# Mutations in a nanobody against a GmrSD N-terminal domain protein

A helical tryptophan, surrounded by charged side chains, was the most distinctive residue of the site examined on the GmrSD restriction endonucleases N-terminal domain-containing protein from Bosea sp. RAC05. All structures and binding effects were computed, not measured.

Target sequence: MDVLRDVAAGKLVPASFQRPYVWRGPDVEAFWTSITKEWPIGSILIWEPDASVDVSRVGRTRLGPIEPAGEPKGIILDGQNRLATFAWSLRMPGDPMPDLSLLSEAEREVWGSKQLFVFDTHERRARFAHEDEVMGEHLIVPAGIVHDSTKLWPFIRKREKQIDISDEAITWLDHFGKAVRSAQCTTTILDRASPADALDAFRHIARVGVPMSEQDFADAMAWALEDAPAAPSL

Starting nanobody: EVQLQASGGGLVQPGGSLRLSCAASGIVSDIDLTSWYRQAPGKQREVVATIDSGDRTDYQDSVEGRFTISRDMAKNTVYLQMNSLKPEDTAVYFCNAGILSRGKREYWGQGTQVTVSS

Computed backbone of the complex, before any changes:
Amino acid sequence: MDVLRDVAAGKLVPASFQRPYVWRGPDVEAFWTSITKEWPIGSILIWEPDASVDVSRVGRTRLGPIEPAGEPKGIILDGQNRLATFAWSLRMPGDPMPDLSLLSEAEREVWGSKQLFVFDTHERRARFAHEDEVMGEHLIVPAGIVHDSTKLWPFIRKREKQIDISDEAITWLDHFGKAVRSAQCTTTILDRASPADALDAFRHIARVGVPMSEQDFADAMAWALEDAPAAPSL
Amino acid sequence: EVQLQASGGGLVQPGGSLRLSCAASGIVSDIDLTSWYRQAPGKQREVVATIDSGDRTDYQDSVEGRFTISRDMAKNTVYLQMNSLKPEDTAVYFCNAGILSRGKREYWGQGTQVTVSS
């Protein structure tokens, strides 16, 4: 719950030396299927650096379409595809896109054509939709905003002025809103961690499933912290 | 099934502060968000601040930085701290609870008068 709030608030960015977003349509659908069935969506590793670290040097400038307004609270070391997918799923019709030249290949394929991920209350399913469909004849809701009633309610009120919305559509939608708000995302926070501690944590997690090599991570950390001591050996 | 009791209004000088309270009773576990609205004489009721069950907040531009919405879950009460009050903040203030999963989706409290006079 709290990590998804931090995503929506623009407080988290991926590490600058992580692989780019690689999820495709089926991965996005599987992510949202897990949330709507209240299944665990996996573990997340967040680094909140100590004061000696310049976060602008170790973090990317955005997570999905979201650019932080100020200095990020934390750096995502594991789980960036899941968190970026949630961030992309917060987009509304007409929201600006990042410069397409700055998107990963996967981001351009899935999100670059102005596709949104939505709950379709007429077809009773979660699906991709072009943004032009969202303000049409049926209540179609960007999937991510259901976690935040301060965004969902104005959207529903606007749509109620434009179309007839049945109680059944609202009940169906509310079921998924509750599932998103209760989504279980195991989050480990390395609070005020040094670069050496962050590397140790990444090394442990990387051996169980992250494709970036430990040496590549160590080299990237050393480069990003150019006046810091040499990265510990892996 | 949800009853809202708004209180804390009054007369205050410009630059002063007031804290409004909206106490909820009844089936309060279903409340998705609570909002403060205000209605000045001759004007339409407008939303001022909103807080949801996860403590996400949203503010009207004219009050952001001066007003703070918060809640006390133990007391089922939502507060609006109004600082640096201006004559244009003079209005009747109403609290509103939204419950998405119900046929009646909004509940209103009685108004409380706020007057900022020079």

Numbering runs sequentially along each chain, not by an antibody scheme. Initially, the binder's Leu33 (CDR1), Leu100 and Arg105 (both CDR3) lay against target Trp153, while its Tyr37 and Glu106 engaged target Arg157. CDR2 covered target Arg5 and His147 to Thr150. Each candidate was made by mutating the working design, the best binder so far, and was compared with it.

## Asp32Thr, Arg56Pro and Asp58Ile

The predicted effect of threonine in place of Asp32, proline in place of Arg56 and isoleucine in place of Asp58 was weaker binding. No reliable complex emerged. Arg56 had rested against target Arg5, His147 and Asp148, so its loss may have contributed.

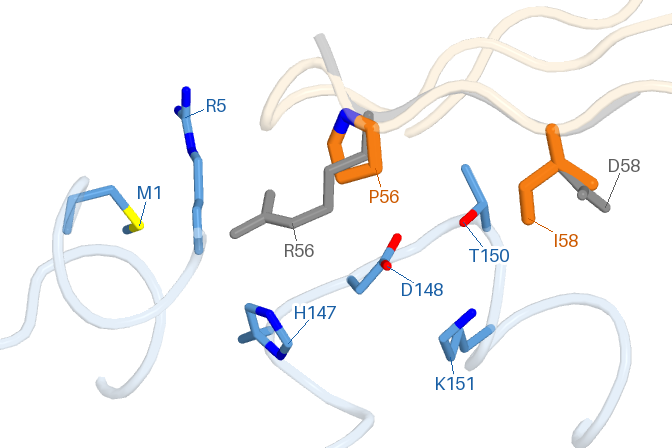
Arg56Pro and Asp58Ile are laid onto the earlier pose near target Arg5, Asp148 and Thr150, with old side chains gray, new ones orange and target residues blue. Each close-up shows one of several predicted models, with close polar atoms joined by dashes; the text follows the consensus of the predictions, so the two can differ.

## Asn96Ser and Leu100Pro

With serine in place of Asn96 and proline in place of Leu100, the binder's hold was expected to loosen. Its placement became uncertain. Leu100 had covered target Trp153, Ile170 and Asp174, which a shorter, backbone-constraining proline might not reach.

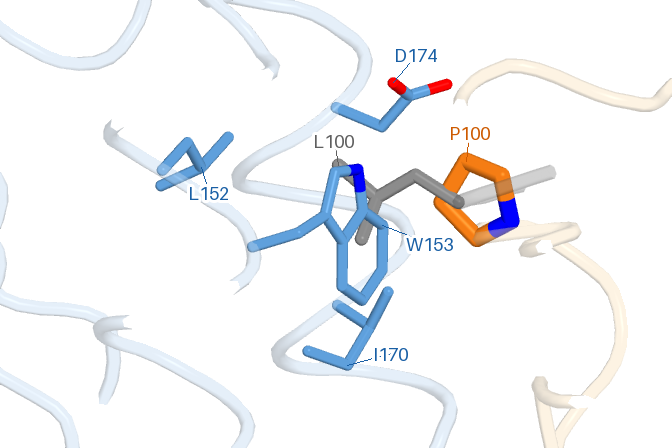
Leu100Pro is shown with target Trp153, Ile170 and Asp174.

## Gly54Asp and Ser101Arg

With aspartate in place of Gly54 and arginine in place of Ser101, the modelled binder plausibly bound better, and it became the working design. Asp54 kept the backbone hydrogen bond to target Arg5 and added a salt bridge to target Arg181, whereas Arg101 only grazed target Ile170. The new charge pair offered the simplest explanation, although neither mutation was tested alone.

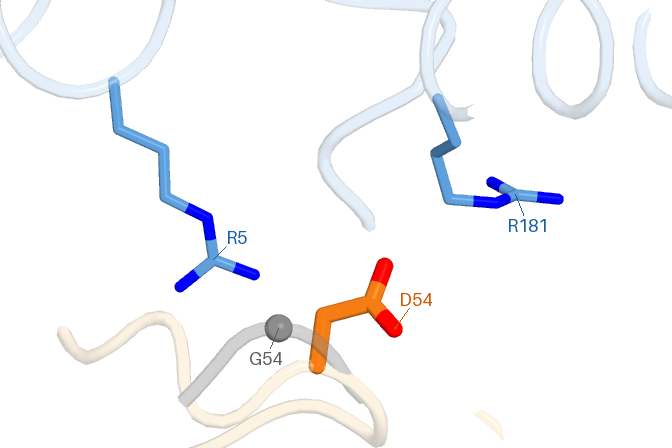
Gly54Asp is shown with target Arg5 and Arg181.

## Asp54Pro and Arg105Lys

For proline in place of Asp54 and lysine in place of Arg105, the prediction was much worse binding. The complex could not be modelled reliably. Lysine preserved the charge that had paired with target Glu160, but proline had none to offer target Arg181, making it the likelier cause.

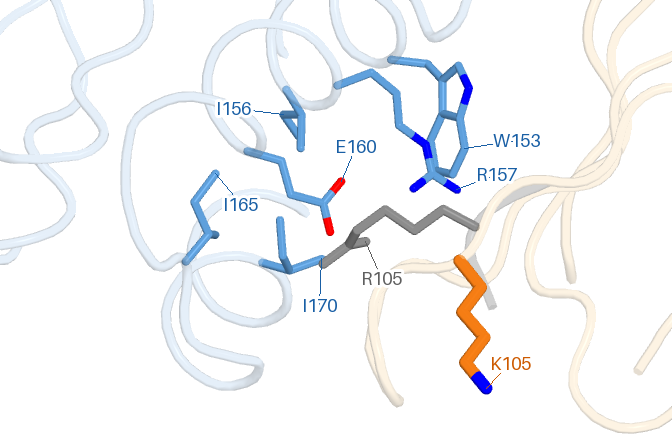
Arg105Lys is shown with target Trp153, Arg157 and Glu160.

## Arg56Trp and Leu100Phe

The candidate with tryptophan in place of Arg56 and phenylalanine in place of Leu100 lost predicted affinity. Position 56 left target Arg5, His147 and Asp148 for target Met1 and Arg181, while Phe100 stayed on target Trp153. The binder shifted, and its Leu33 and Asp52 lost interactions with target Ser149, which may explain the decline.

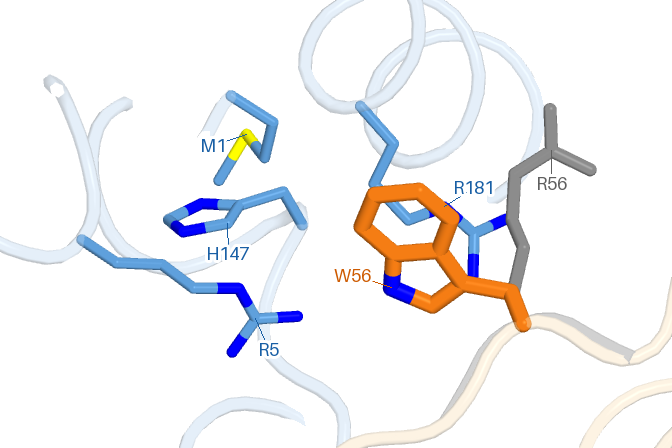
Arg56Trp is shown near target Met1, Arg5 and Arg181, with the old binder laid onto the new pose.

## Leu33Ile and Glu106Asp

The expected effect of isoleucine in place of Leu33 and aspartate in place of Glu106 was much weaker binding. Ile33 still met target Ser149 and Trp153. Asp106 kept the salt bridge to target Arg157 but no longer lay against that residue or target Trp153, suggesting that glutamate's extra methylene mattered.

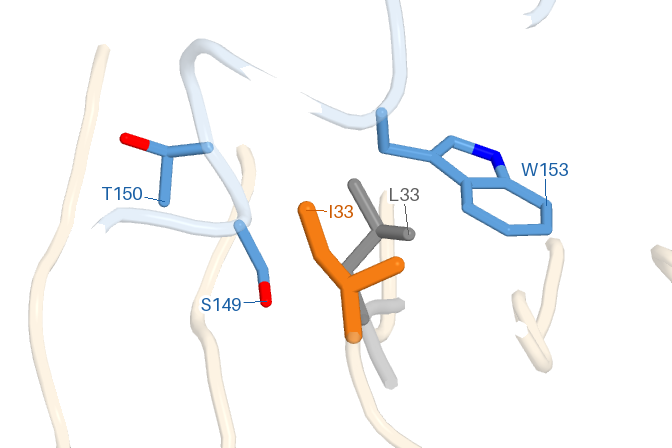
Leu33Ile is shown with target Ser149, Thr150 and Trp153.

## Leu33Ser and Arg56Gln

Given serine in place of Leu33 and glutamine in place of Arg56, the hold was predicted to loosen greatly. The binder adopted a different orientation. Ser33 retained target Trp153 but lost target Ser149, and Gln56 only brushed target Arg181. The smaller side chains probably supported the earlier arrangement less well.

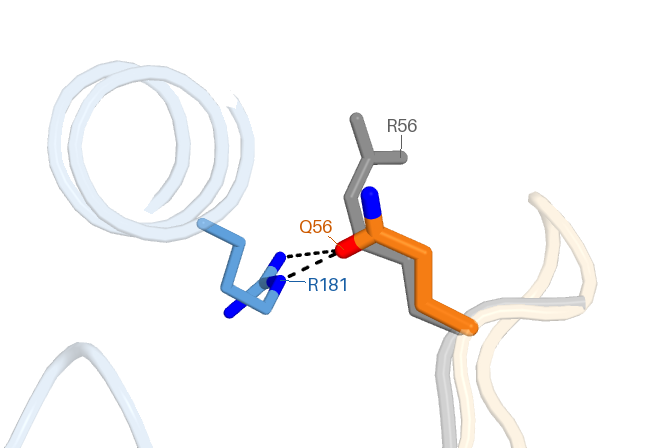
Arg56Gln is shown near target Arg181, with the old binder laid onto the new pose.

## Leu33Asn, Leu100Ser and Glu106Trp

With asparagine in place of Leu33, serine in place of Leu100 and tryptophan in place of Glu106, the modelled binder bound far worse and had no dependable placement. All three original residues had contacted target Trp153. Polar replacements for the leucines presumably suited its ring poorly, and tryptophan could not form the salt bridge to target Arg157.

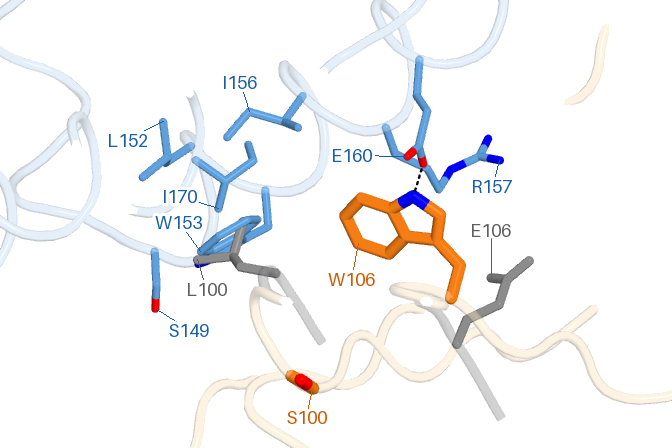
Glu106Trp and Leu100Ser are shown with target Trp153, Ile156 and Arg157.

## Thr50Tyr, Leu100Ala and Arg105Ser

For tyrosine in place of Thr50, alanine in place of Leu100 and serine in place of Arg105, the computed result was much worse binding, with the geometry unresolved. Alanine probably left target Leu152, Trp153 and Ile156 less covered, and tyrosine may have crowded target Thr150.

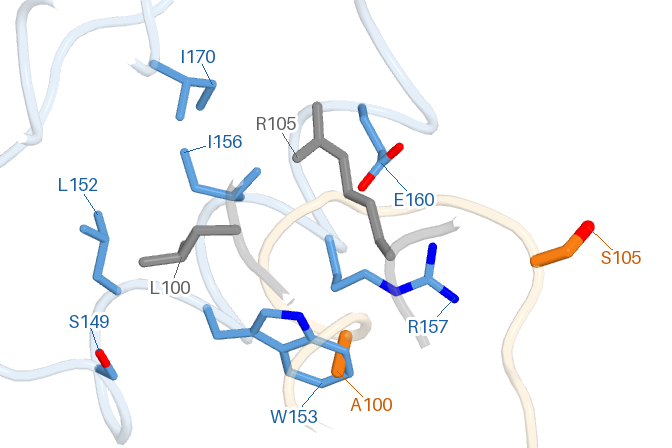
Arg105Ser and Leu100Ala are laid onto the earlier pose near target Trp153, Ile156 and Glu160.

## Val28Thr, Thr34Ser and Gly98Pro

The candidate with threonine in place of Val28, serine in place of Thr34 and proline in place of Gly98 lost modelled affinity. Positions 28 and 34 made no consistent target contact before or after. Pro98 leaned on target Trp153, which glycine had only grazed, but the binder sat differently. These contacts did not explain the loss.

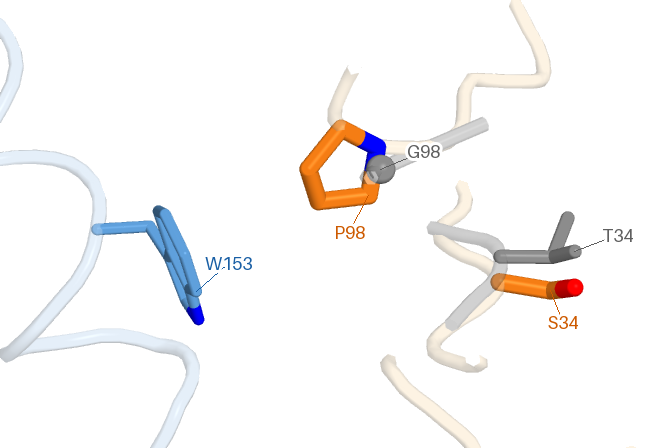
Gly98Pro and Thr34Ser are shown near target Trp153, with the old binder laid onto the new pose.

## Arg56Glu, Thr57Ser and Arg101Asp

The predicted effect of glutamate in place of Arg56, serine in place of Thr57 and aspartate in place of Arg101 was much weaker binding. Positions 57 and 101 remained marginal. Although Arg56 had sat near the like-charged target Arg5, Glu56 did not pair with it and settled against target Arg181. The binder shifted and Asp52 lost its hydrogen bond to target Ser149, suggesting that CDR2 was unseated.

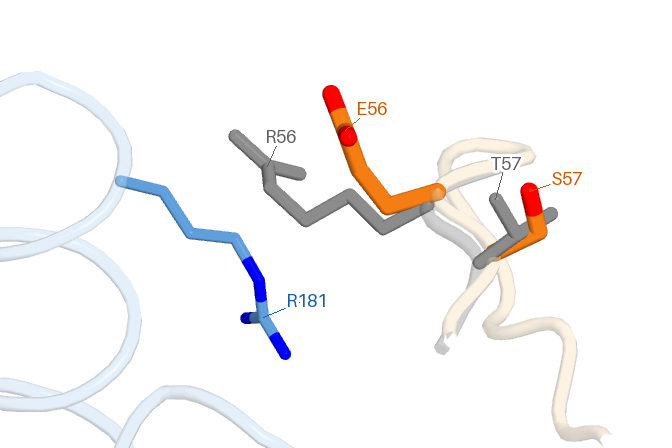
Arg56Glu and Thr57Ser are shown near target Arg181, with the old binder laid onto the new pose.

## Leu100Trp and Arg105Tyr

With tryptophan in place of Leu100 and tyrosine in place of Arg105, the hold was expected to loosen sharply. Trp100 met target Trp153 and Ile170 but lost target Leu152 and Ile156. Tyr105 made no lasting contact, forfeiting the salt bridge to target Glu160. Apparently, little offset these losses.

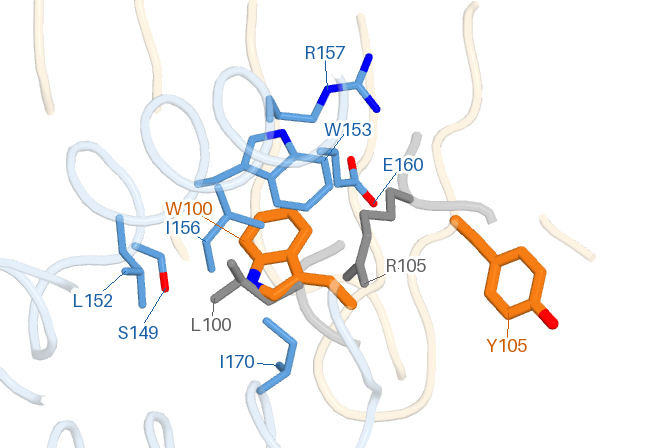
Leu100Trp and Arg105Tyr are shown with target Trp153, Glu160 and Ile170.

## Ile99Lys, Leu100Phe and Arg105Ala

With lysine in place of Ile99, phenylalanine in place of Leu100 and alanine in place of Arg105, the modelled binder plausibly bound better, and all three were carried forward. Positions 99 and 105 disengaged, but the binder shifted to set Phe100 against target Trp153, Ile156 and Arg157. Its Asn96 hydrogen-bonded to target Arg157, and its Arg101 lay on target Trp153 and paired with target Asp174. These gains may have compensated for losing Arg105.

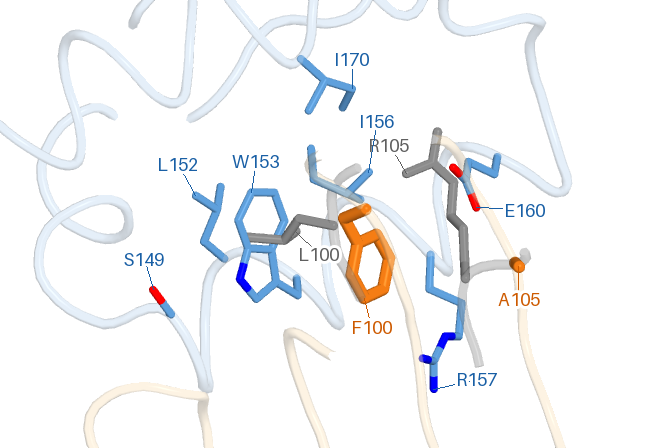
Leu100Phe and Arg105Ala are shown with target Trp153, Ile156 and Arg157.

## Asp52Tyr, Asp58Pro and Arg101Asn

For tyrosine in place of Asp52, proline in place of Asp58 and asparagine in place of Arg101, the prediction was much worse binding, without a trustworthy structure. Removing the salt bridges from Asp58 to target Lys151 and from Arg101 to target Asp174 was a possible cause.

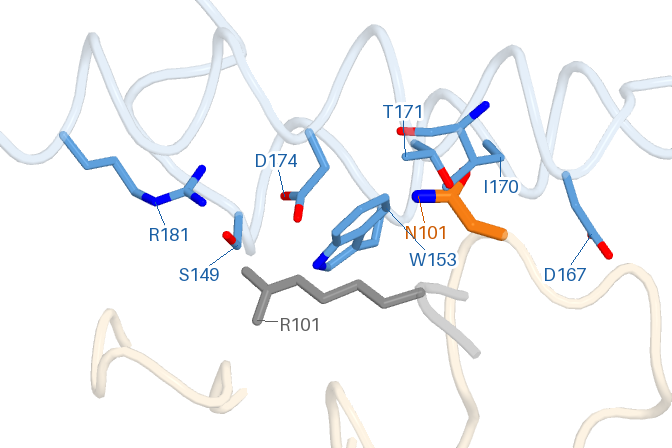
Arg101Asn is laid onto the earlier pose near target Trp153, Asp174 and Arg181.

## Asp54Ala, Ala97Leu and Arg101Asn

The candidate with alanine in place of Asp54, leucine in place of Ala97 and asparagine in place of Arg101 lost much predicted affinity and could not be placed reliably. Asp54 and Ala97 had made only glancing contacts. The recurrence of Asn101 suggested, without proving, that this working design relied on Arg101.

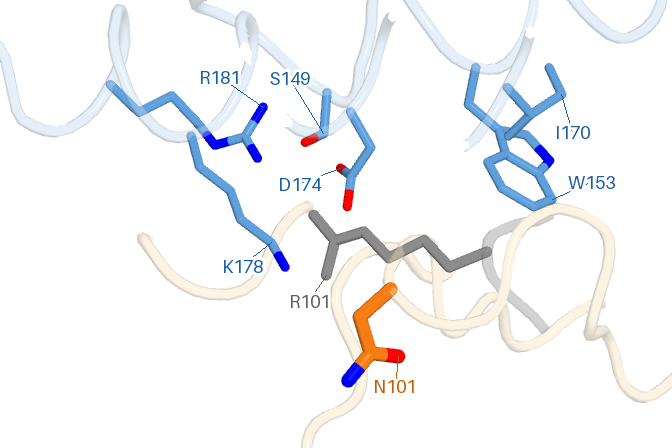
Arg101Asn is shown with target Trp153, Asp174 and Lys178.

## Asp32Asn, Lys99Val and Phe100Leu

The expected effect of asparagine in place of Asp32, valine in place of Lys99 and leucine in place of Phe100 was much weaker binding. Only Phe100 had made substantial contact, with target Trp153, Ile156 and Arg157. No dependable complex was obtained, and the cause remained unclear.

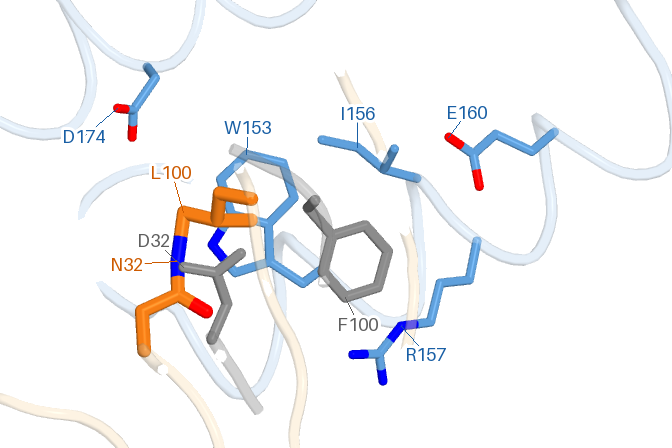
Phe100Leu and Asp32Asn are shown with target Trp153, Arg157 and Asp174.

## Asn96His, Phe100Leu and Ala105Lys

Given histidine in place of Asn96, leucine in place of Phe100 and lysine in place of Ala105, the hold was predicted to tighten, and the mutations were kept. His96 preserved the hydrogen bond to target Arg157, Leu100 returned to target Trp153, Ile170 and Asp174, and Lys105 made only faint contact. As the binder shifted, its Asp32 gained hydrogen bonds to target Ser149 and Trp153, possibly contributing to the gain. Leucine at 100 was therefore unlikely to explain the preceding loss by itself.

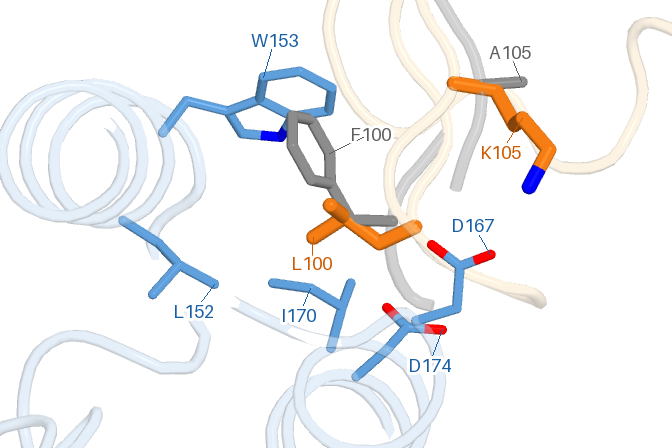
Phe100Leu and Ala105Lys are shown near target Trp153, Asp167 and Ile170, with the old binder laid onto the new pose.

## The resulting design and the target's preferences

This last candidate was the best overall, with a confidently modelled interface and far better predicted binding than the start. It differed from the start by Asp54, His96, Lys99, Arg101 and Lys105.

Final sequence: EVQLQASGGGLVQPGGSLRLSCAASGIVSDIDLTSWYRQAPGKQREVVATIDSDDRTDYQDSVEGRFTISRDMAKNTVYLQMNSLKPEDTAVYFCHAGKLRRGKKEYWGQGTQVTVSS

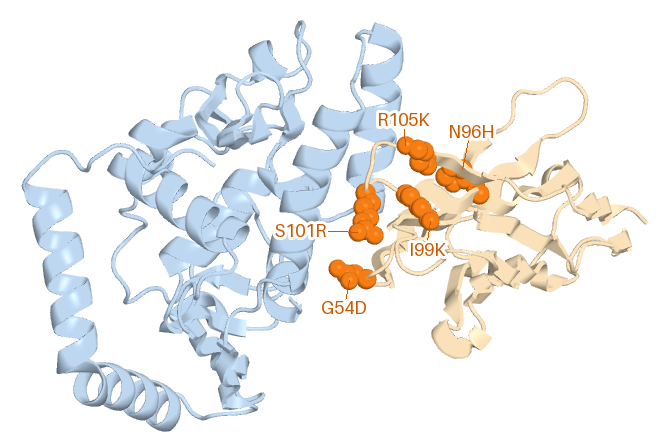
The final complex is shown with the target pale blue, the binder pale orange and side chains differing from the start as orange spheres.

Because mutations always came in groups, individual preferences were inferred. The predictions favored hydrophobic cover for target Trp153, from leucine at binder position 33 and leucine or, depending on its neighbors, phenylalanine at 100. Around this core they favored complementary charges on the binder: Asp32 and Asp54 for target Arg181, Lys104 for target Glu160, and Glu106 for target Arg157, which also hydrogen-bonded with binder Tyr37 and His96. In CDR2, they favored keeping Thr50, Asp52 and Arg56 against target Asp148 to Thr150, despite nearby like charges. Binder position 105 did not require arginine.

The predictions disfavored every candidate that introduced proline, replaced Leu33, Arg56 or Glu106, or put a small residue or tryptophan at position 100.